Biochemist: The starting design is an 81-residue minibinder against UPF0178 protein AWM68_16165 from Bacillaceae.

Target sequence: MEKLIGNVFVDADACPVVIKEEINKFSKKFNFEPIFVTSYAHASSTDQPGRWILVDASPEEVDLYIHNHSKQNDLVVTQDHALASLLLSKGVYVITPRGKQFQENEMERVLHERYMSAKARRSGKHSKGPAKFKKEDTERFCTVFCEILSNVEGK

Starting binder: QEEFEEVLERFIRVVLKFFYRDEIPPDMRDELEEIYERFKELLSPEVREALEEFFDLLVIKGDFSEASIAFFRFMKRFNRQ

Predicted structure:
């Protein structure tokens, strides 16, 4: 049975502008309308095309909206591990802006690593922050995003 | 139906707040316990057992790493019943 990608949701608060632009380019190629979800704190970023949903400023509100409105075979762009675990549990495809696709079989390790990183920061053991967003990150995102969209439609 | 969806949303919201804080202040703990008691009565026995494991790890043992993993396992069982 061929699986079709449903809606495409984007956690826009943590998504670089260049990635939003690429998503909109793919939306024309694959004929979908991306749903960008953002909080009041970032409302100025709504100048991109697509559908925009504005939620309360608390960080969990974007996650909750996406969880409540997504369903099996939807695709979500986020770097949030907690949201990724919720989405994977209901059969939603999840990719980060840097082009990593979360998989169900690795999620327990990912959650453990997230907790250890947060604990280290609170104890004063500062790890180096994420590397600056690069062209290679955009290229990887586009490759993996396109692959997800093509594989569901192409088969 | 509507009551179940509202309880589920409240539960997910409280758990997400926990994940962002990695701690349980007393007022959030009270809210979580209230929601947990209402929510578990709406679940099948098998799914309820998974929820009980999550709650034990989170609230009784305070093992936040294992609690987040247990929550993921619970949500998988919940969504696949």
């Amino acid at each position: 049975m061929e699986k079709l990608i449903g809606n495409v949701f984007v956690d826009a608060d943590a998504c670089p502008v260049v990635i939003k632009e690429e998503i909109n380019k793919f939306s024309k190629k694959f004929n979908f309308e991306p749903i960008f979800v953002t909080s009041y704190a970032h409302a100025s970023s709504t100048d991109q095309p697509g559908r925009w949903i504005l939620v309360d400023a608390s960080p969990e509100e974007v996650d909750l909206y996406i969880h409540n409105h997504s369903k099996q075979n939807d695709l979500v762009v986020t770097q949030d591990h907690a949201l990724a675990s919720l989405l994977l549990s209901k059969g939603v495809y999840v990719i980060t802006p840097r082009g990593k696709q979360f998989q169900e079989n690795e999620m327990e390790r990912v959650l453990h690593e997230r907790y250890m990183s947060a604990k280290a920061r609170r104890s004063g053991k500062h790890s180096k922050g994420p590397a600056k967003f690069k062209k290679e990150d955009t290229e990887r995102f586009c490759t993996v995003f396109c692959e997800i969209l093509s594989n569901v439609e192409g088969k | 139906q509507e009551e179940f969806e509202e309880v589920l949303e409240r539960f997910i919201r409280v758990v997400l707040k926990f994940f962002y804080r990695d701690e349980i202040p007393p007022d959030m703990r009270d809210e979580l316990e209230e929601i947990y008691e209402r929510f578990k009565e709406l679940l099948s026995p098998e799914v309820r057992e998974a929820l009980e494991e999550f709650f034990d790890l989170l609230v009784i043992k305070g093992d936040f790493s294992e609690a987040s993993i247990a929550f993921f396992r619970f949500m998988k069982r919940f969504n696949r019943q």

How does it sit?

Structural biologist: Binder helix 1 lies across the target's Leu64 and Leu86, beside acidic Glu60, Glu61, Asp63 and Asp80. Helix 4 covers target Ser85, Leu86 and Ser89 and the stretch from Glu104 to Tyr115. Every structure and binding verdict here comes from computation rather than experiment.

Biochemist: The first round is Phe72Leu in helix 4, where the ring rests against target Ser85, Met107, Glu108 and Leu111. True or false: predicted binding changes very little.

Structural biologist: False; it deteriorates sharply, and no reliable bound arrangement emerges. Leucine is probably too small to span that surface. We keep the starting design.

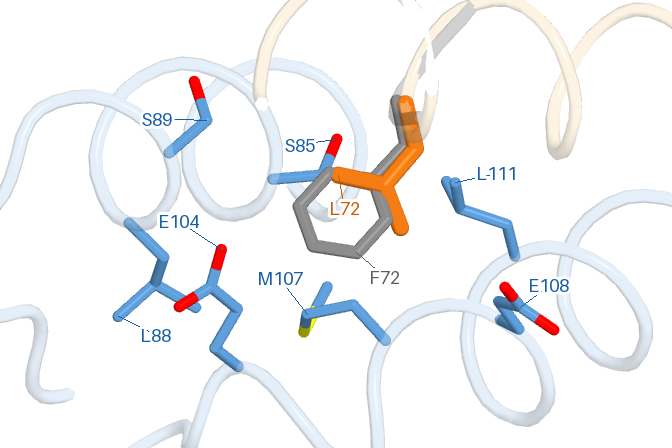
Phe72Leu near target Ser85, Met107 and Leu111, with the old side chain gray, the new orange and target residues blue. Dashes in these pictures mark polar contacts in a single prediction; a bond that most other predictions lack is treated as absent in the text.

Biochemist: In helix 1, Ile12 touches target Leu64 and Leu86, while Arg13 touches Leu64 and salt-bridges to Glu61. Do Ile12Pro and Arg13His bring stronger binding?

Structural biologist: No, predicted binding weakens greatly, and the binder's placement becomes uncertain. Proline plausibly disrupts the helix, though losing arginine's charge could also matter.

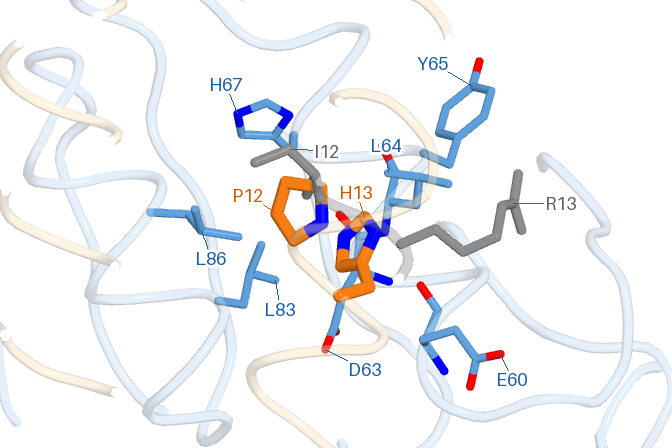
Ile12Pro and Arg13His, overlaid on the earlier pose, near target Leu64 and Leu86.

Biochemist: Binder Leu16 contacts target Glu60, Asp63, Leu64 and Leu86; binder Arg80 pairs with Glu104. Any benefit from Leu16Ile with Arg80Lys?

Structural biologist: None; they're a predicted liability. Ile16 keeps those neighbours, but Lys80 finds no lasting partner, and binder Ile12 and Met75 leave target Leu86. Either altered branching or lysine's shorter reach might be responsible.

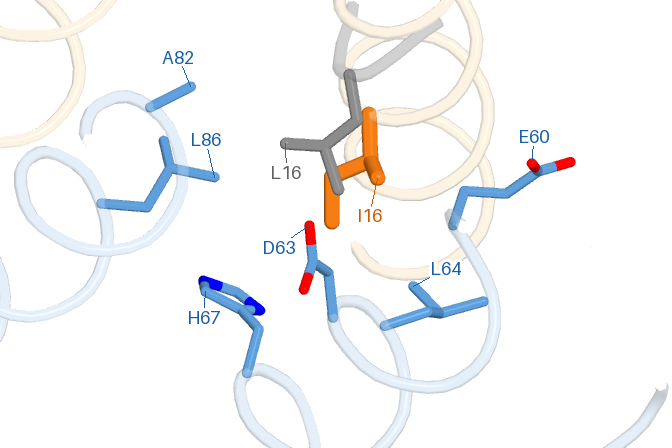
Leu16Ile among target Glu60, Asp63, Leu64 and Leu86.

Biochemist: Glu9 in helix 1 leans on target Leu64. True or false: Glu9Lys changes binding very little.

Structural biologist: True, as modelled. Lys9 meets target Asn68 instead, suggesting a tolerant position. The same Leu86 contacts disappear as last round, so they hardly explain that decline alone. Glu9 stays.

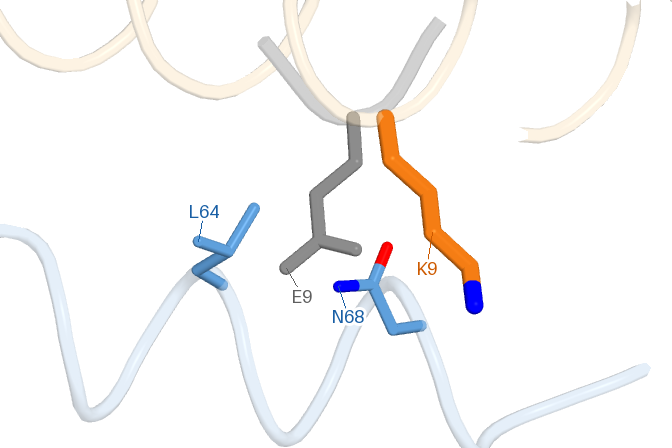
Glu9Lys beside target Leu64 and Asn68.

Biochemist: Binder Arg13 pairs with target Glu61, and Ser65 in helix 4 hydrogen-bonds to target His112 and touches Tyr115. Do Arg13Tyr and Ser65Gln strengthen binding?

Structural biologist: No, computed binding weakens. Gln65 keeps both partners, while Tyr13 touches target Leu64 without the salt bridge, and binder Phe19 loses its backbone hydrogen bond to Arg114. The missing charge is a plausible cause, but neither substitution is isolated.

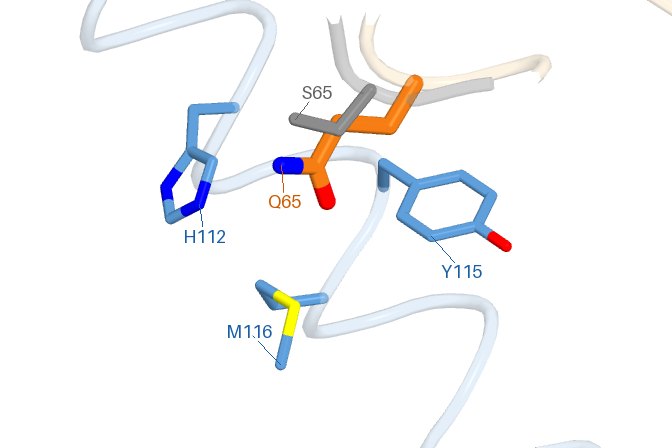
Ser65Gln beside target His112, Tyr115 and Met116.

Biochemist: Tyr20 in helix 1 touches target Pro59 and Glu60 and hydrogen-bonds to Asp63 and Asp80. Lys76 in helix 4 touches target Ser89 and pairs with Glu104. Any benefit from Tyr20Arg with Lys76Leu?

Structural biologist: Yes, a predicted benefit. Arg20 salt-bridges to both aspartates and hydrogen-bonds to Pro59's backbone, while Leu76 keeps its neighbours without the ion pair. Binder Lys17 also pairs with Glu60. Arginine seems suited to this acidic patch, though the credit could belong to either substitution. Both carry forward.

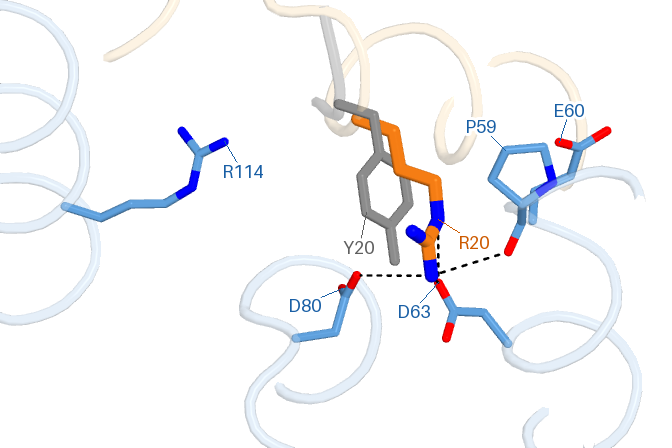
Tyr20Arg near target Pro59, Glu60, Asp63 and Asp80.

Biochemist: Binder Arg20 holds those aspartates, and Phe72 now touches target Ser85, Leu88, Glu104 and Met107. True or false: against the best design so far, Arg20Glu with Phe72Trp changes binding very little.

Structural biologist: True, in the prediction. Glu20 loses the bridges and sits near like-charged Asp80, while Trp72 adds target Ser89 and Leu111. The larger ring may offset a loss, or the charge may matter less than it appears. Neither is kept.

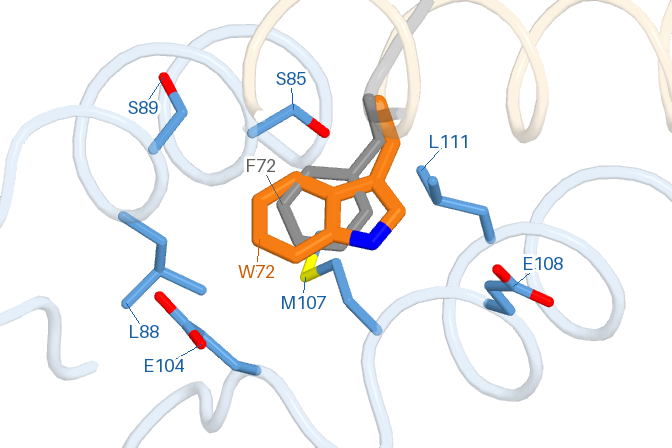
Phe72Trp among target Ser85, Leu88, Met107 and Leu111.

Biochemist: Binder Leu16 now nestles among target Asp63, Leu64, Ala82 and Leu86. Does Leu16Glu bring stronger binding?

Structural biologist: No, predicted binding is far weaker, with no dependable docking. Burying a carboxylate among hydrophobic groups, beside an aspartate, is probably costly.

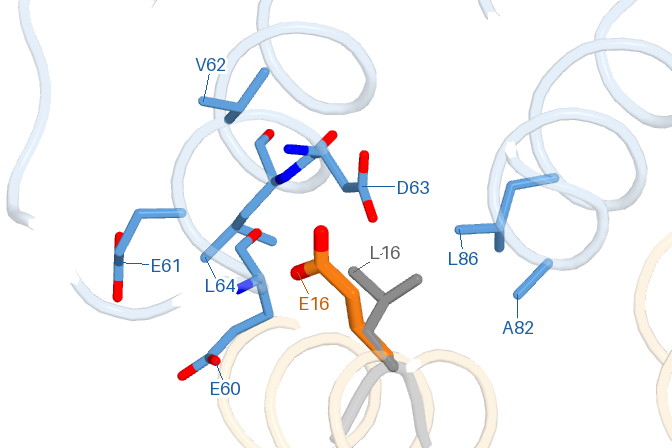
Leu16Glu, overlaid on the earlier pose, near target Asp63, Leu64 and Leu86.

Biochemist: Ile69 in helix 4 touches target Glu108 and Leu111. Any benefit from Ile69Val?

Structural biologist: Yes, a computed benefit. Val69 retains only Glu108, but binder Ser65 gains target Met116 and a hydrogen bond to His112's backbone, and binder Phe19 reaches Tyr115. A smaller side chain may let the helix settle better. Val69 joins the best design so far.

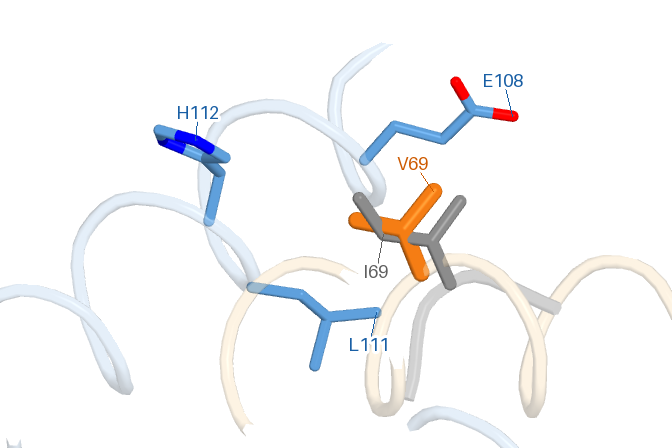
Ile69Val beside target Glu108, Leu111 and His112.

Biochemist: Binder Ile12 contacts target Leu64, His67 and Leu86. True or false: Ile12Val changes binding very little.

Structural biologist: True, as predicted here. Valine reaches the same residues, so the extra methyl looks dispensable. Ile12 stays.

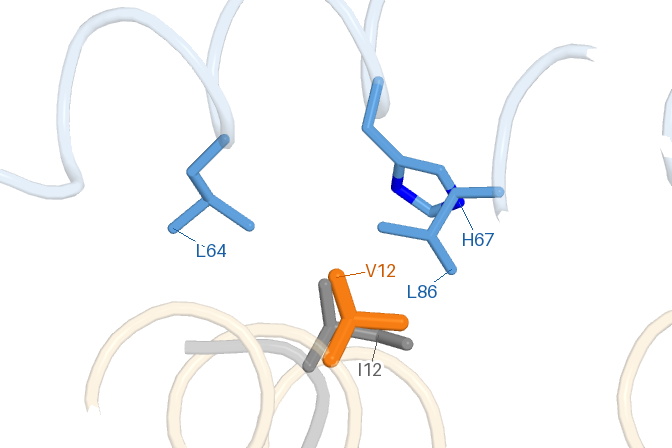
Ile12Val beside target Leu64, His67 and Leu86.

Biochemist: Pro25, in a binder loop, has no consistent contact with the target. Does Pro25Thr strengthen binding?

Structural biologist: Yes, stronger binding is predicted, although Thr25 has no regular partner either. Binder Leu16 trades target Ala82 and Leu86 for Glu60 and Leu64, and binder Phe19 gains Leu111. The loop may let helix 1 adjust, but the contacts don't clearly explain the gain. Thr25 is kept.

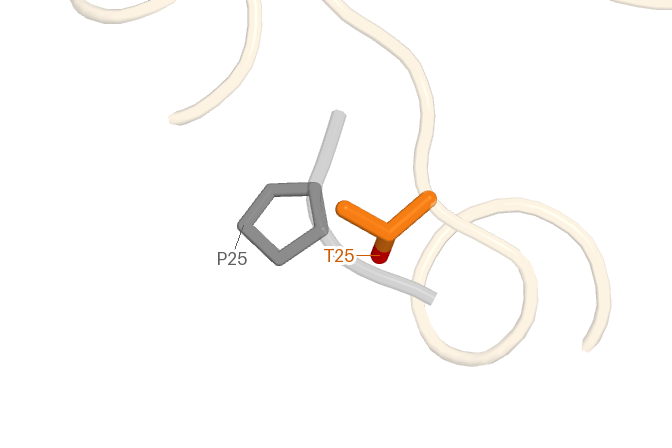
Pro25Thr, with no target residue near enough to draw.

Biochemist: Phe19 in helix 1 lies against target Ala82, Leu111 and Arg114, with a backbone hydrogen bond to that arginine. Any benefit from Phe19Trp?

Structural biologist: None; it's a large predicted liability. Trp19 keeps Ala82 and the hydrogen bond but loses the packing against Leu111 and Arg114. The indole is probably too bulky to seat there.

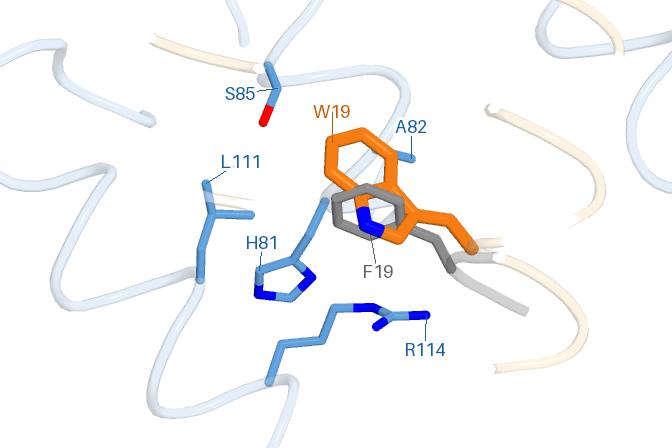
Phe19Trp near target Ala82, Leu111 and Arg114.

Biochemist: Binder Arg20 now bridges to target Glu60 and Asp63, and Asp22, in the binder's loop, to Arg114 and Arg122. True or false: Arg20Lys with Asp22Glu changes binding very little.

Structural biologist: True, as modelled. Lys20 pairs with target Asp63 and Asp80, and Glu22 with Arg114 and Arg121. These charged clusters apparently offer alternative partners. Neither substitution is adopted.

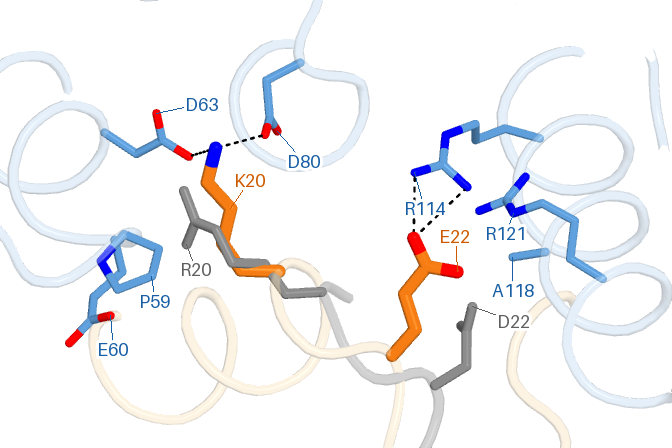
Arg20Lys and Asp22Glu near target Asp63, Asp80, Arg114 and Arg121.

Biochemist: Binder Ile12 still touches target Leu64, His67 and Leu86. With Thr25 present, does Ile12Val bring stronger binding?

Structural biologist: No; predicted binding matches the best design so far. Valine loses His67 but holds both leucines, presumably the more important partners. Ile12 remains.

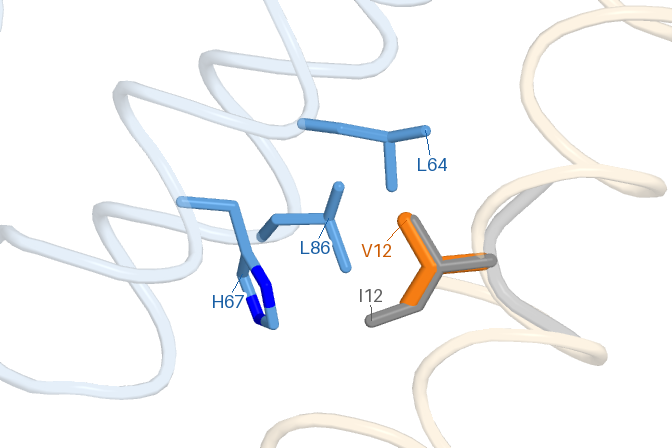
Ile12Val near target Leu64, His67 and Leu86.

Biochemist: Back to binder Phe19, against target Ala82, Leu111 and Arg114. Any benefit from Phe19Glu?

Structural biologist: None; it's a severe computed liability. Glu19 salt-bridges to Arg114 and hydrogen-bonds to target His81's backbone, but leaves Leu111 and approaches negatively charged Asp80. New polar bonds apparently can't replace a well-fitted ring.

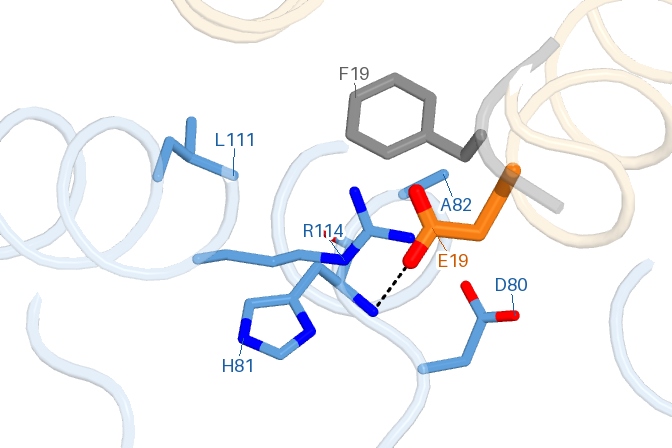
Phe19Glu near target Asp80, His81, Ala82 and Arg114.

Biochemist: Phe71 in helix 4 covers target Ser85 and Leu86. True or false: Phe71Leu changes binding very little.

Structural biologist: True, by prediction. Leu71 keeps only Leu86, while binder Leu16 picks up target Leu83 and Leu86. A smaller hydrophobic group seems sufficient, but Phe71 stays.

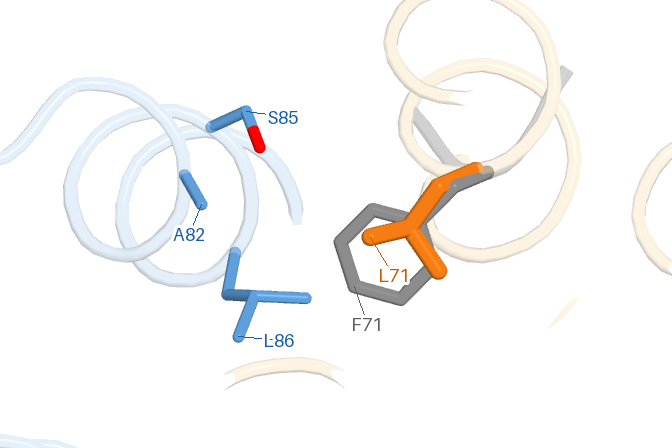
Phe71Leu beside target Ala82, Ser85 and Leu86.

Biochemist: In helix 1, Phe4 makes no sustained target contact, and Glu9 only grazes target Leu64 and Asn68. Do Phe4Glu and Glu9Arg strengthen binding?

Structural biologist: No, modelled binding weakens. Glu4 finds no stable partner and Arg9 just brushes Leu64, so contacts don't explain it. Since lysine is tolerated at position 9, losing Phe4 might disturb the binder's own packing, but that is conjecture.

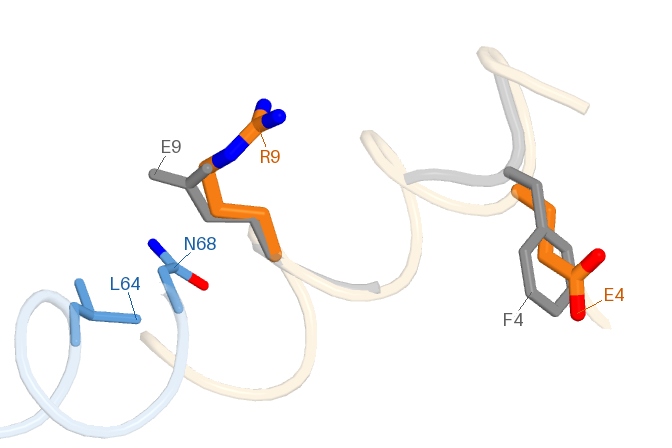
Phe4Glu and Glu9Arg, with target Leu64 and Asn68.

Biochemist: Which design comes out best overall?

Structural biologist: The one carrying Tyr20Arg, Pro25Thr, Ile69Val and Lys76Leu. It is predicted to bind far better than the start, with a confidently modelled interface.

Final binder: QEEFEEVLERFIRVVLKFFRRDEITPDMRDELEEIYERFKELLSPEVREALEEFFDLLVIKGDFSEASVAFFRFMLRFNRQ

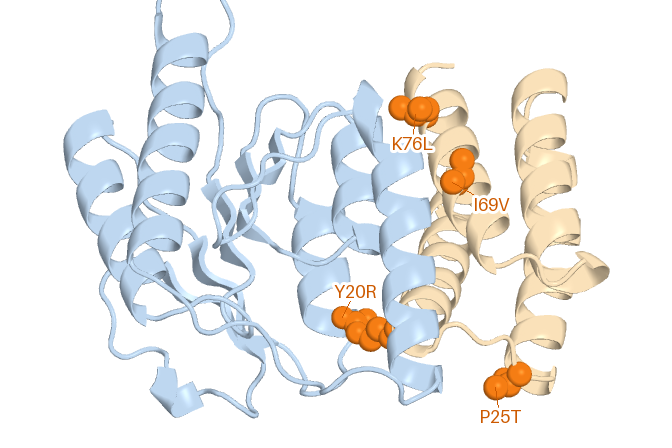
The final complex, target pale blue and binder pale orange, with side chains that differ from the start as orange spheres.

Biochemist: So what does this target want from a binder?

Structural biologist: The predictions favor well-fitted hydrophobic anchors: leucine at binder position 16, phenylalanine at 19 and a large aromatic at 72. Position 12 accepts isoleucine or valine, and 71 phenylalanine or leucine. Valine is preferred at 69, and threonine at 25 for unclear reasons.

Around that core, the favored design matches the target's charges, with binder Arg13, Arg20, Arg73 and Arg80 facing acids and Asp22 facing arginines. None of those charges is varied alone, and the gain with Arg20 comes together with Leu76.

The predictions argue against glutamate at 16 or 19, tryptophan at 19 and leucine at 72. With less certainty, because the substitutions come in pairs, they also discourage proline at 12, isoleucine at 16, and replacing binder Phe4, Arg13 or Arg80.